Substitutions in a minibinder against a Sulfurospirillum lipocalin

The target is a bacterial lipocalin from Sulfurospirillum: MHKLWLMALVFLNAFAYELPTVPSVDMERYLGRWYEIARFDHSFERGCDEVEAFYTLRDDGMIGVENSCFKRATQKKNVAYGRAKVVDEVSRAKLKVTFFWPFYGDYWIVDVAEDYSYAMVSEPSKRYFWILSRTPTIDEDVLSRLLSYANYLGFDTEKIIWRTPLQRDEVRRE

The starting minibinder is: KMSEEEVKELLEKIFKDMKIDFEKGIKVYKKAKKEGDEEIVKSVEKYFKFLEKKYSEQIEEALAQLD

Predicted structure:
């Protein structure tokens, strides 16, 4: 009886949730421009609208990161430059990103479309969340499926800051 | 424009994030100073200046929302 309870406790601990990622990413196809459709509040993006990311391959093998937004307070474009490194070479879905060396944050590709038209990004603590798209809007059916998956993974989708309120309203009318 | 309560909640969020960022910076700074890694020490000093600017702007923006 004691051994059965110990095995059950070990089994329950082995079942502890870890945020999943896609099993494989073609990083060359992942590069380029992404529009931020949705995010959780992040101090780095506070007061930013029209957020975009641009990813390139650097000569050192890292990924160049150019994040831009429109700052409401200054009414000007703001650009931040960073770099990322792949830390899981099997999937290439787990990266570390820095905008101020030596500080790195986790960047985990939780979902990506087969045609690389959209992505869902987060990190192990699920404190941060993004939906990215190759276009400034995303199809309502796709967005609905992404939100359902985010809910399944335990994200509080009521915390989402949307690129446009009209996108949120259109999804909710379904 | 935001209510006083909404501005207070935003400021609390800003201060919480600021504390986390400075604490992380202090931890790295102390380790780098102990190990004599001057490149990291200088980088963290620049990071502190960046944090000061970032959070000053966010506080000013939050207060500007008050009726």
């Amino acid at each position: 009886m004691h051994k059965l309870w110990l095995m059950a406790l070990v089994f329950l601990n082995a079942f502890a949730y870890e945020l999943p990622t896609v099993p494989s990413v073609d990083m060359e196809r992942y590069l380029g421009r992404w529009y931020e459709i949705a995010r959780f509040d992040h101090s780095f993006e506070r007061g930013c609208d029209e957020v975009e990311a641009f990813y390139t391959l650097r000569d050192d093998g890292m990924i160049g990161v150019e994040n831009s937004c429109f700052k409401r307070a200054t009414q000007k474009k703001n650009v931040a430059y960073g770099r990322a490194k792949v830390v899981d070479e099997v999937s290439r879905a787990k990266l570390k990103v820095t905008f101020f060396w030596p500080f790195y944050g986790d960047y985990w590709i939780v979902d990506v479309a087969e045609d690389y038209s959209y992505a869902m990004v987060s990190e192990p603590s699920k404190r941060y969340f993004w939906i990215l798209s190759r276009t400034p809007t995303i199809d309502e059916d796709v967005l609905s499926r992404l939100l359902s998956y985010a809910n399944y993974l335990g994200f509080d989708t009521e915390k989402i800051i949307w690129r446009t309120p009209l996108q949120r309203d259109e999804v909710r009318r379904e | 424009k935001m209510s006083e309560e909404e501005v207070k909640e935003l400021l609390e969020k800003i201060f919480k994030d600021m504390k986390i960022d400075f604490e992380k910076g202090i931890k790295v700074y102390k380790k780098a100073k102990k190990e004599g890694d001057e490149e990291i020490v200088k980088s963290v000093e620049k990071y502190f200046k960046f944090l000061e600017k970032k959070y000053s702007e966010q506080i000013e923006e939050a207060l500007a929302q008050l009726d």

All structures and binding effects described here come from computation, not from measurement.

Step 1. The Y47→F variant is predicted to bind about as well as the starting design. Either ring, on the binder's second helix, rests against target F100 and F103, which suggests that the tyrosine hydroxyl adds little. Y47 is retained.

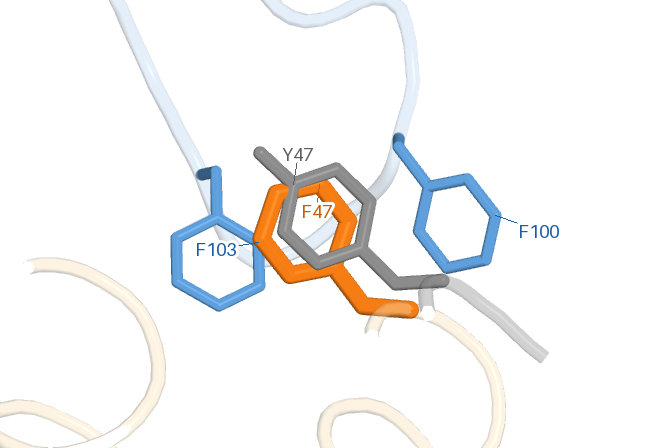
Y47→F beside target F100 and F103, with the old side chain gray, the new one orange and the target's residues blue. Dashes in these pictures mark polar contacts in a single prediction; the text goes by what most predictions agree on, which may be fewer bonds.

Step 2. With D17→T/K46→L/Y47→K, the binder's predicted hold is much looser. Binder D17 had formed a salt bridge with target R46, while Y47 lay against target F100 and F103. The variant cannot be placed reliably, but losing the ion pair and putting a charge among aromatic rings are both plausible costs.

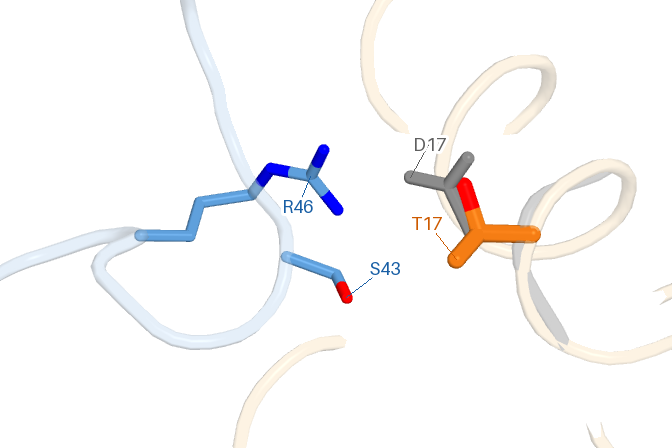
D17→T near target S43 and R46, with the variant laid onto the earlier design's pose.

Step 3. The computed outcome of I20→H is a gain in binding, and this variant becomes the running best. Isoleucine on the first helix made no lasting contact, whereas histidine just reaches target R127. A polar ring may suit that charged neighbor better, though so light a touch hardly explains the gain.

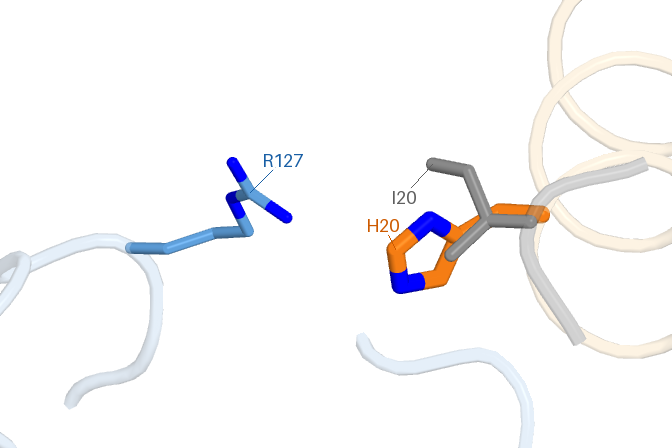
I20→H beside target R127.

Step 4. In the running best, K13→F/K54→S/E61→A appears strongly unfavorable to predicted binding, and no dependable complex emerges. The original side chains all had polar partners on the target: K13 paired with D41, K54 hydrogen-bonded to S43, and E61 paired with R72. Replacing them removes the charges and shortens the reach at position 54, but the blame cannot be divided.

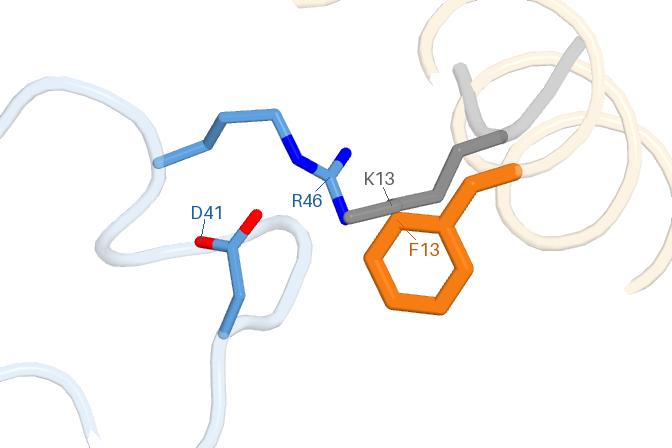
K13→F near target D41 and R46.

Step 5. If L10→Y/Q58→K/E61→H is made, the binder is expected to bind far worse, with its placement left uncertain. Binder Q58 had hydrogen-bonded to target R46 and the backbone of target S43. A lysine there may be repelled by the arginine, and histidine at 61 gives up the acid that paired with target R72.

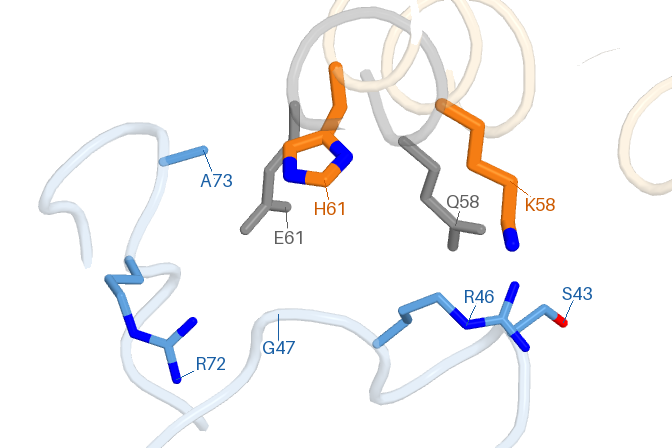
Q58→K and E61→H near target S43, R46, R72 and A73.

Step 6. If you make D21→K, predicted binding falls sharply and the model finds no convincing fit. Binder D21 only grazed target S43, too little contact to account for the loss. One possibility is that this part of the first helix needs negative charge to complement a surface bearing target R46 and R127.

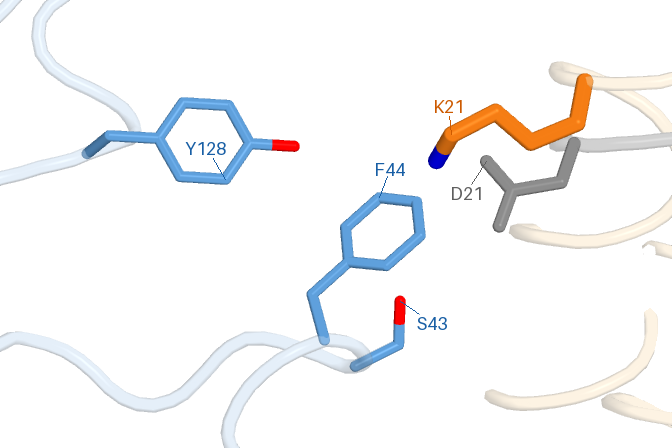
D21→K near target S43, F44 and Y128.

Step 7. The E39→L/K46→P/Y47→V variant is predicted to be a far worse binder than the running best, and its position on the target is unresolved. The original residues covered target W101, F100 and F103. Proline tends to disrupt a helix and valine offers less surface than tyrosine, so either could undermine packing on this aromatic loop.

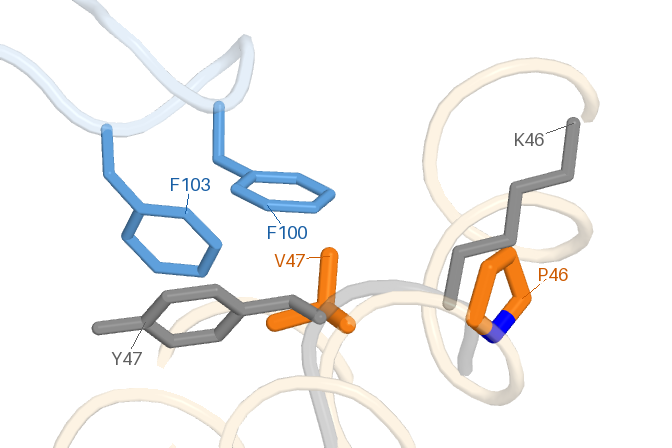
Y47→V and K46→P near target F100 and F103, with the variant laid onto the earlier design's pose.

Step 8. The substitutions L10→M/K13→R/D17→S loosen the modelled hold on the target. Binder R13 and S17 both hydrogen-bond to target R46, but the salt bridges from K13 to target D41 and from D17 to target R46 disappear, and M10 makes no stable contact. The new hydrogen bonds seem a poor exchange for charge pairing.

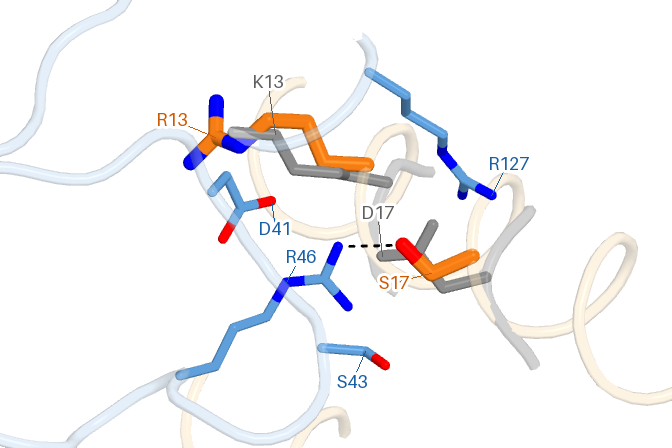
D17→S and K13→R near target D41, S43, R46 and R127.

Step 9. The predicted outcome of F50→H/Q58→E/E61→Q is a large loss of binding, with no trustworthy arrangement of the complex. Binder F50 had lain against target F44 and F100, a nonpolar setting that may suit histidine poorly. Glutamate at 58 lacks the amide that can donate a hydrogen bond to the target backbone, and glutamine at 61 cannot form a salt bridge.

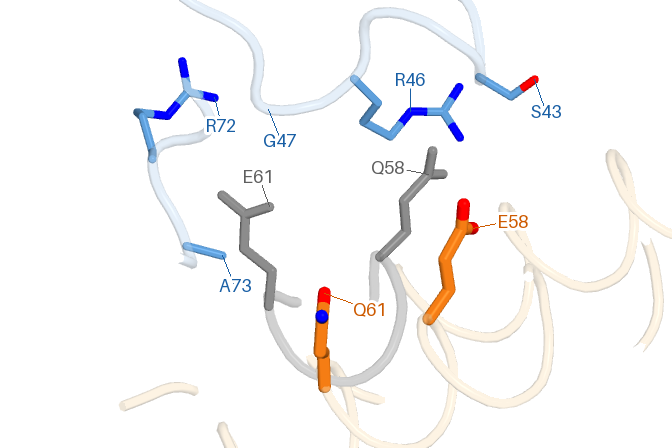
Q58→E and E61→Q near target S43, R46, R72 and A73.

Step 10. Placed in the running best, S43→Q/F50→M/K54→M is computed to favor binding, and all three substitutions are carried forward. Binder Q43 keeps the hydrogen bond to the backbone of target W101, and M50 still contacts target F44 and F100. M54 gives up lysine's hydrogen bond but lies against both S43 and F44 of the target, so the flexible methionines may fit well around F44. On the first helix, I14 and H20 now settle against target R46 and R127, and K24 bonds to the backbone of target Y104. No single substitution can be credited.

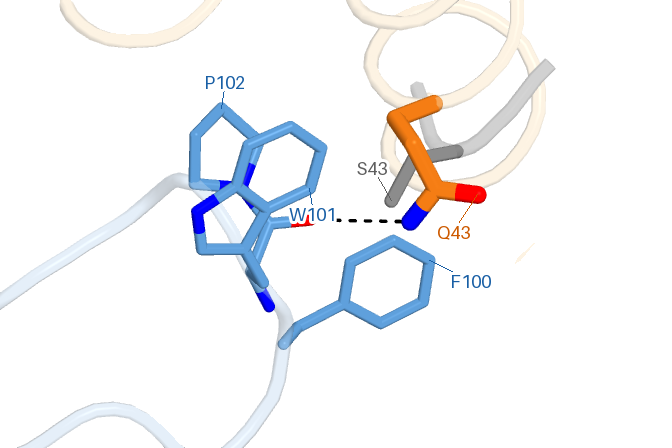
S43→Q beside target F100, W101 and P102.

Step 11. With D17→F/G25→K/I40→E, the binder is expected to bind much worse and has no well-defined binding position. Phenylalanine cannot replace the salt bridges from binder D17 to target R46 and R127. Glutamate at 40 brings charge where isoleucine met target W101 and P102, and lysine at 25 may crowd target F103.

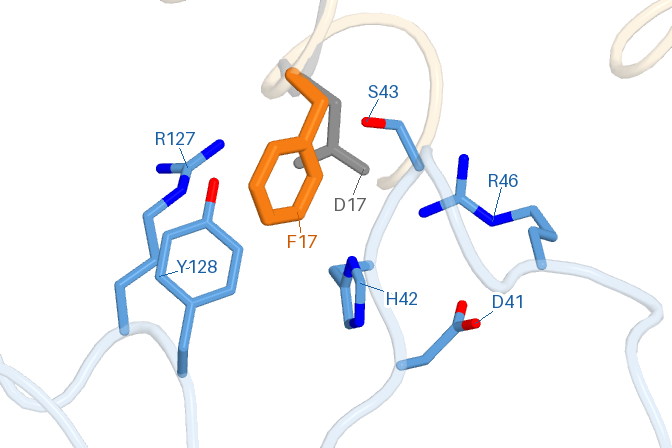
D17→F near target D41, S43, R46 and R127, with the variant laid onto the earlier design's pose.

Step 12. If you make K13→Q/L51→I/M54→G, predicted binding goes down. Binder Q13 cannot keep the salt bridge with target D41, while I51, G54 and even the unchanged M50 lose touch with target F44. Uncovering that ring is a likely cost, and glycine may also weaken the helix.

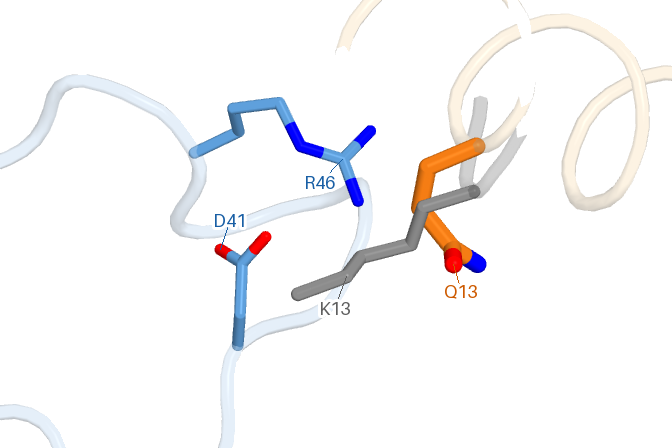
K13→Q near target D41 and R46.

Step 13. The L10→H/I14→Y/E39→D variant is a worse binder than the running best in the prediction. Binder Y14 still contacts target R46, but H10 does not, and the shorter D39 no longer reaches target W101. Like charges also draw together, binder K13 toward target R46 and binder D17 toward target D41, which may add repulsion.

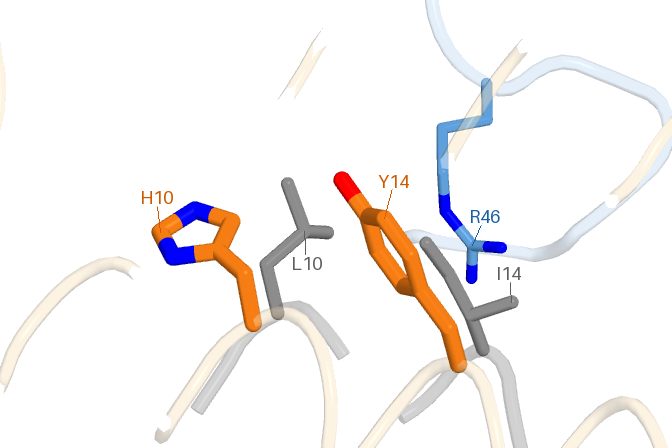
I14→Y and L10→H near target R46.

Step 14. After K24→E/V28→F/M50→E, the computed hold is far looser. Binder F28 reaches target P102 as well as F103, but I40 loses P102, and E24 drops the hydrogen bond to the backbone of target Y104. E50 leaves target F44 and only skims F100, consistent with that site preferring a nonpolar side chain.

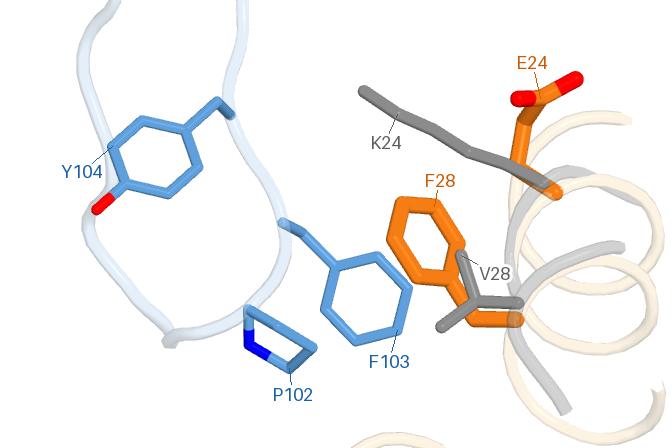
V28→F and K24→E near target P102, F103 and Y104.

Step 15. The expected outcome of D21→G/K24→R/Q43→E is a loss of binding. Binder R24 preserves the lysine's contacts, whereas E43 loses the hydrogen bond to the backbone of target W101, probably because a carboxylate cannot donate one. G21 removes an acid and its light contacts with target S43 and F44, and binder H20 slips off target R127.

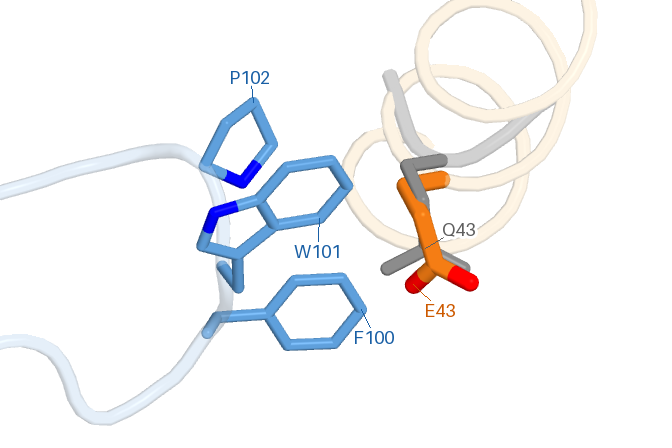
Q43→E beside target F100, W101 and P102.

Step 16. In the model, L10→K/D21→M/E61→D proves highly unfavorable to binding. Binder M21 gains packing against target F44, but K10 has no partner and D61 scarcely reaches target A73. Binder K24 and I40 also lose contacts with the target's aromatic loop. As with lysine and glycine at 21, removing the aspartate may be part of the cost.

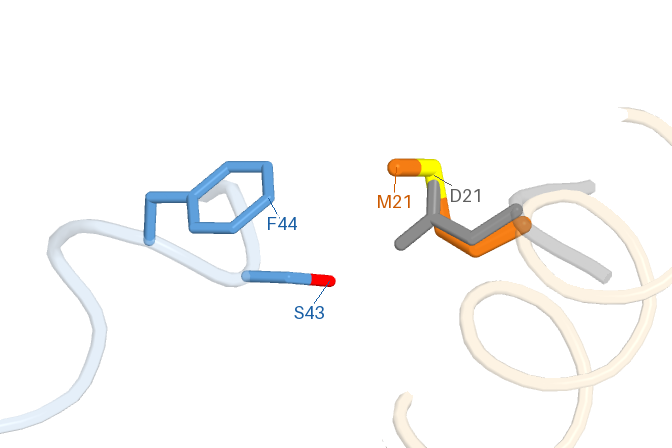
D21→M near target S43 and F44.

Step 17. If K16→D/E38→K/Y55→L is made, the binder is predicted to bind better, and this variant becomes the running best. Binder K16 had brushed the like-charged target R127, whereas D16 forms a salt bridge with it, a plausible but unisolated source of the gain. Position 38 stays clear of the target. L55 gives up tyrosine's hydrogen bond to target S43, but binder D21 now makes one, and K13 bonds to the backbone of target D41. The gain comes despite K24 losing target F103 and Y104.

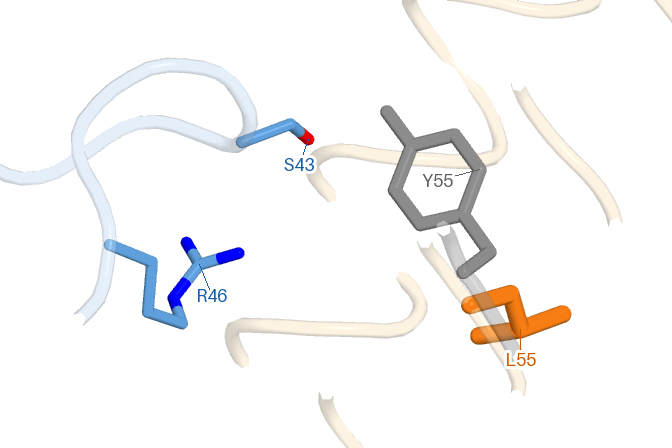
Y55→L near target S43 and R46.

Step 18. If you make V28→I/Y47→W/Q58→L, computed binding drops steeply. Binder I28 keeps target F103 and W47 adds target F44, but L58 cannot hydrogen-bond to target S43 or R46. The salt bridge from binder D16 to target R127 and the backbone bond from K13 also vanish. Extra nonpolar contact apparently fails to repay these polar losses.

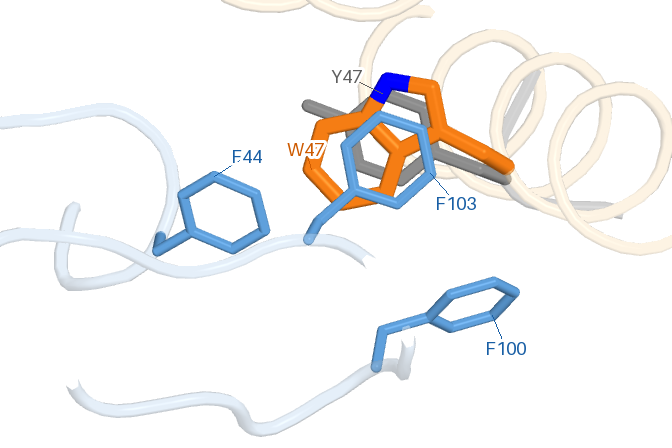
Y47→W beside target F44, F100 and F103.

The best design overall comes from step 17 and carries K16→D/I20→H/E38→K/S43→Q/F50→M/K54→M/Y55→L. It is predicted to bind far better than the start, through a confidently modelled interface.

Its sequence is: KMSEEEVKELLEKIFDDMKHDFEKGIKVYKKAKKEGDKEIVKQVEKYFKMLEKMLSEQIEEALAQLD

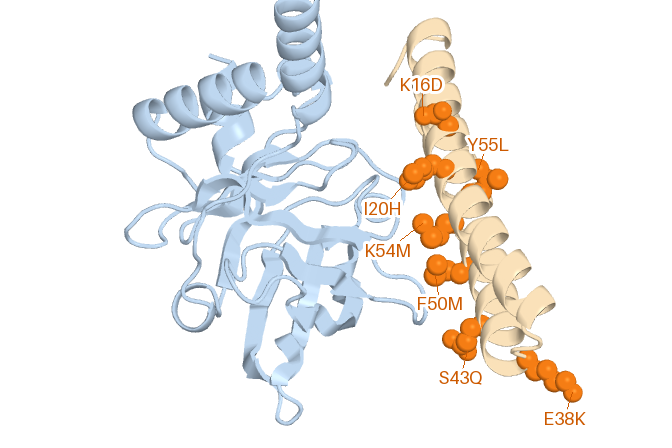
The final complex, with the target pale blue, the binder pale orange and the side chains that differ from the start as orange spheres.

The predictions favor a binder that meets this target's loops with two kinds of chemistry. For the polar region, they favor aspartates at binder positions 16 and 17 facing target R127 and R46, histidine at 20 beside R127, aspartate at 21 for target S43, and lysine at 13 for target D41. Binder I14 lies against R46, while the amide of Q58 hydrogen-bonds to both R46 and the backbone of target S43.

For target F44, F100, W101, P102 and F103, they favor nonpolar cover from binder V28, I40, V44, M50 and M54, with tyrosine or phenylalanine at 47. Binder E39 and K46 add contact through their long side chains, and Q43 supplies a hydrogen bond to the W101 backbone.

The predictions argue against removing the acids at binder 17 and 21, losing the hydrogen-bond donors at 43 and 58, placing charge at 40, 47 or 50, and putting proline or glycine into the second helix. Most of these preferences are inferred from grouped substitutions; only those at 20 and 21, and the tolerance of phenylalanine at 47, rest on single changes.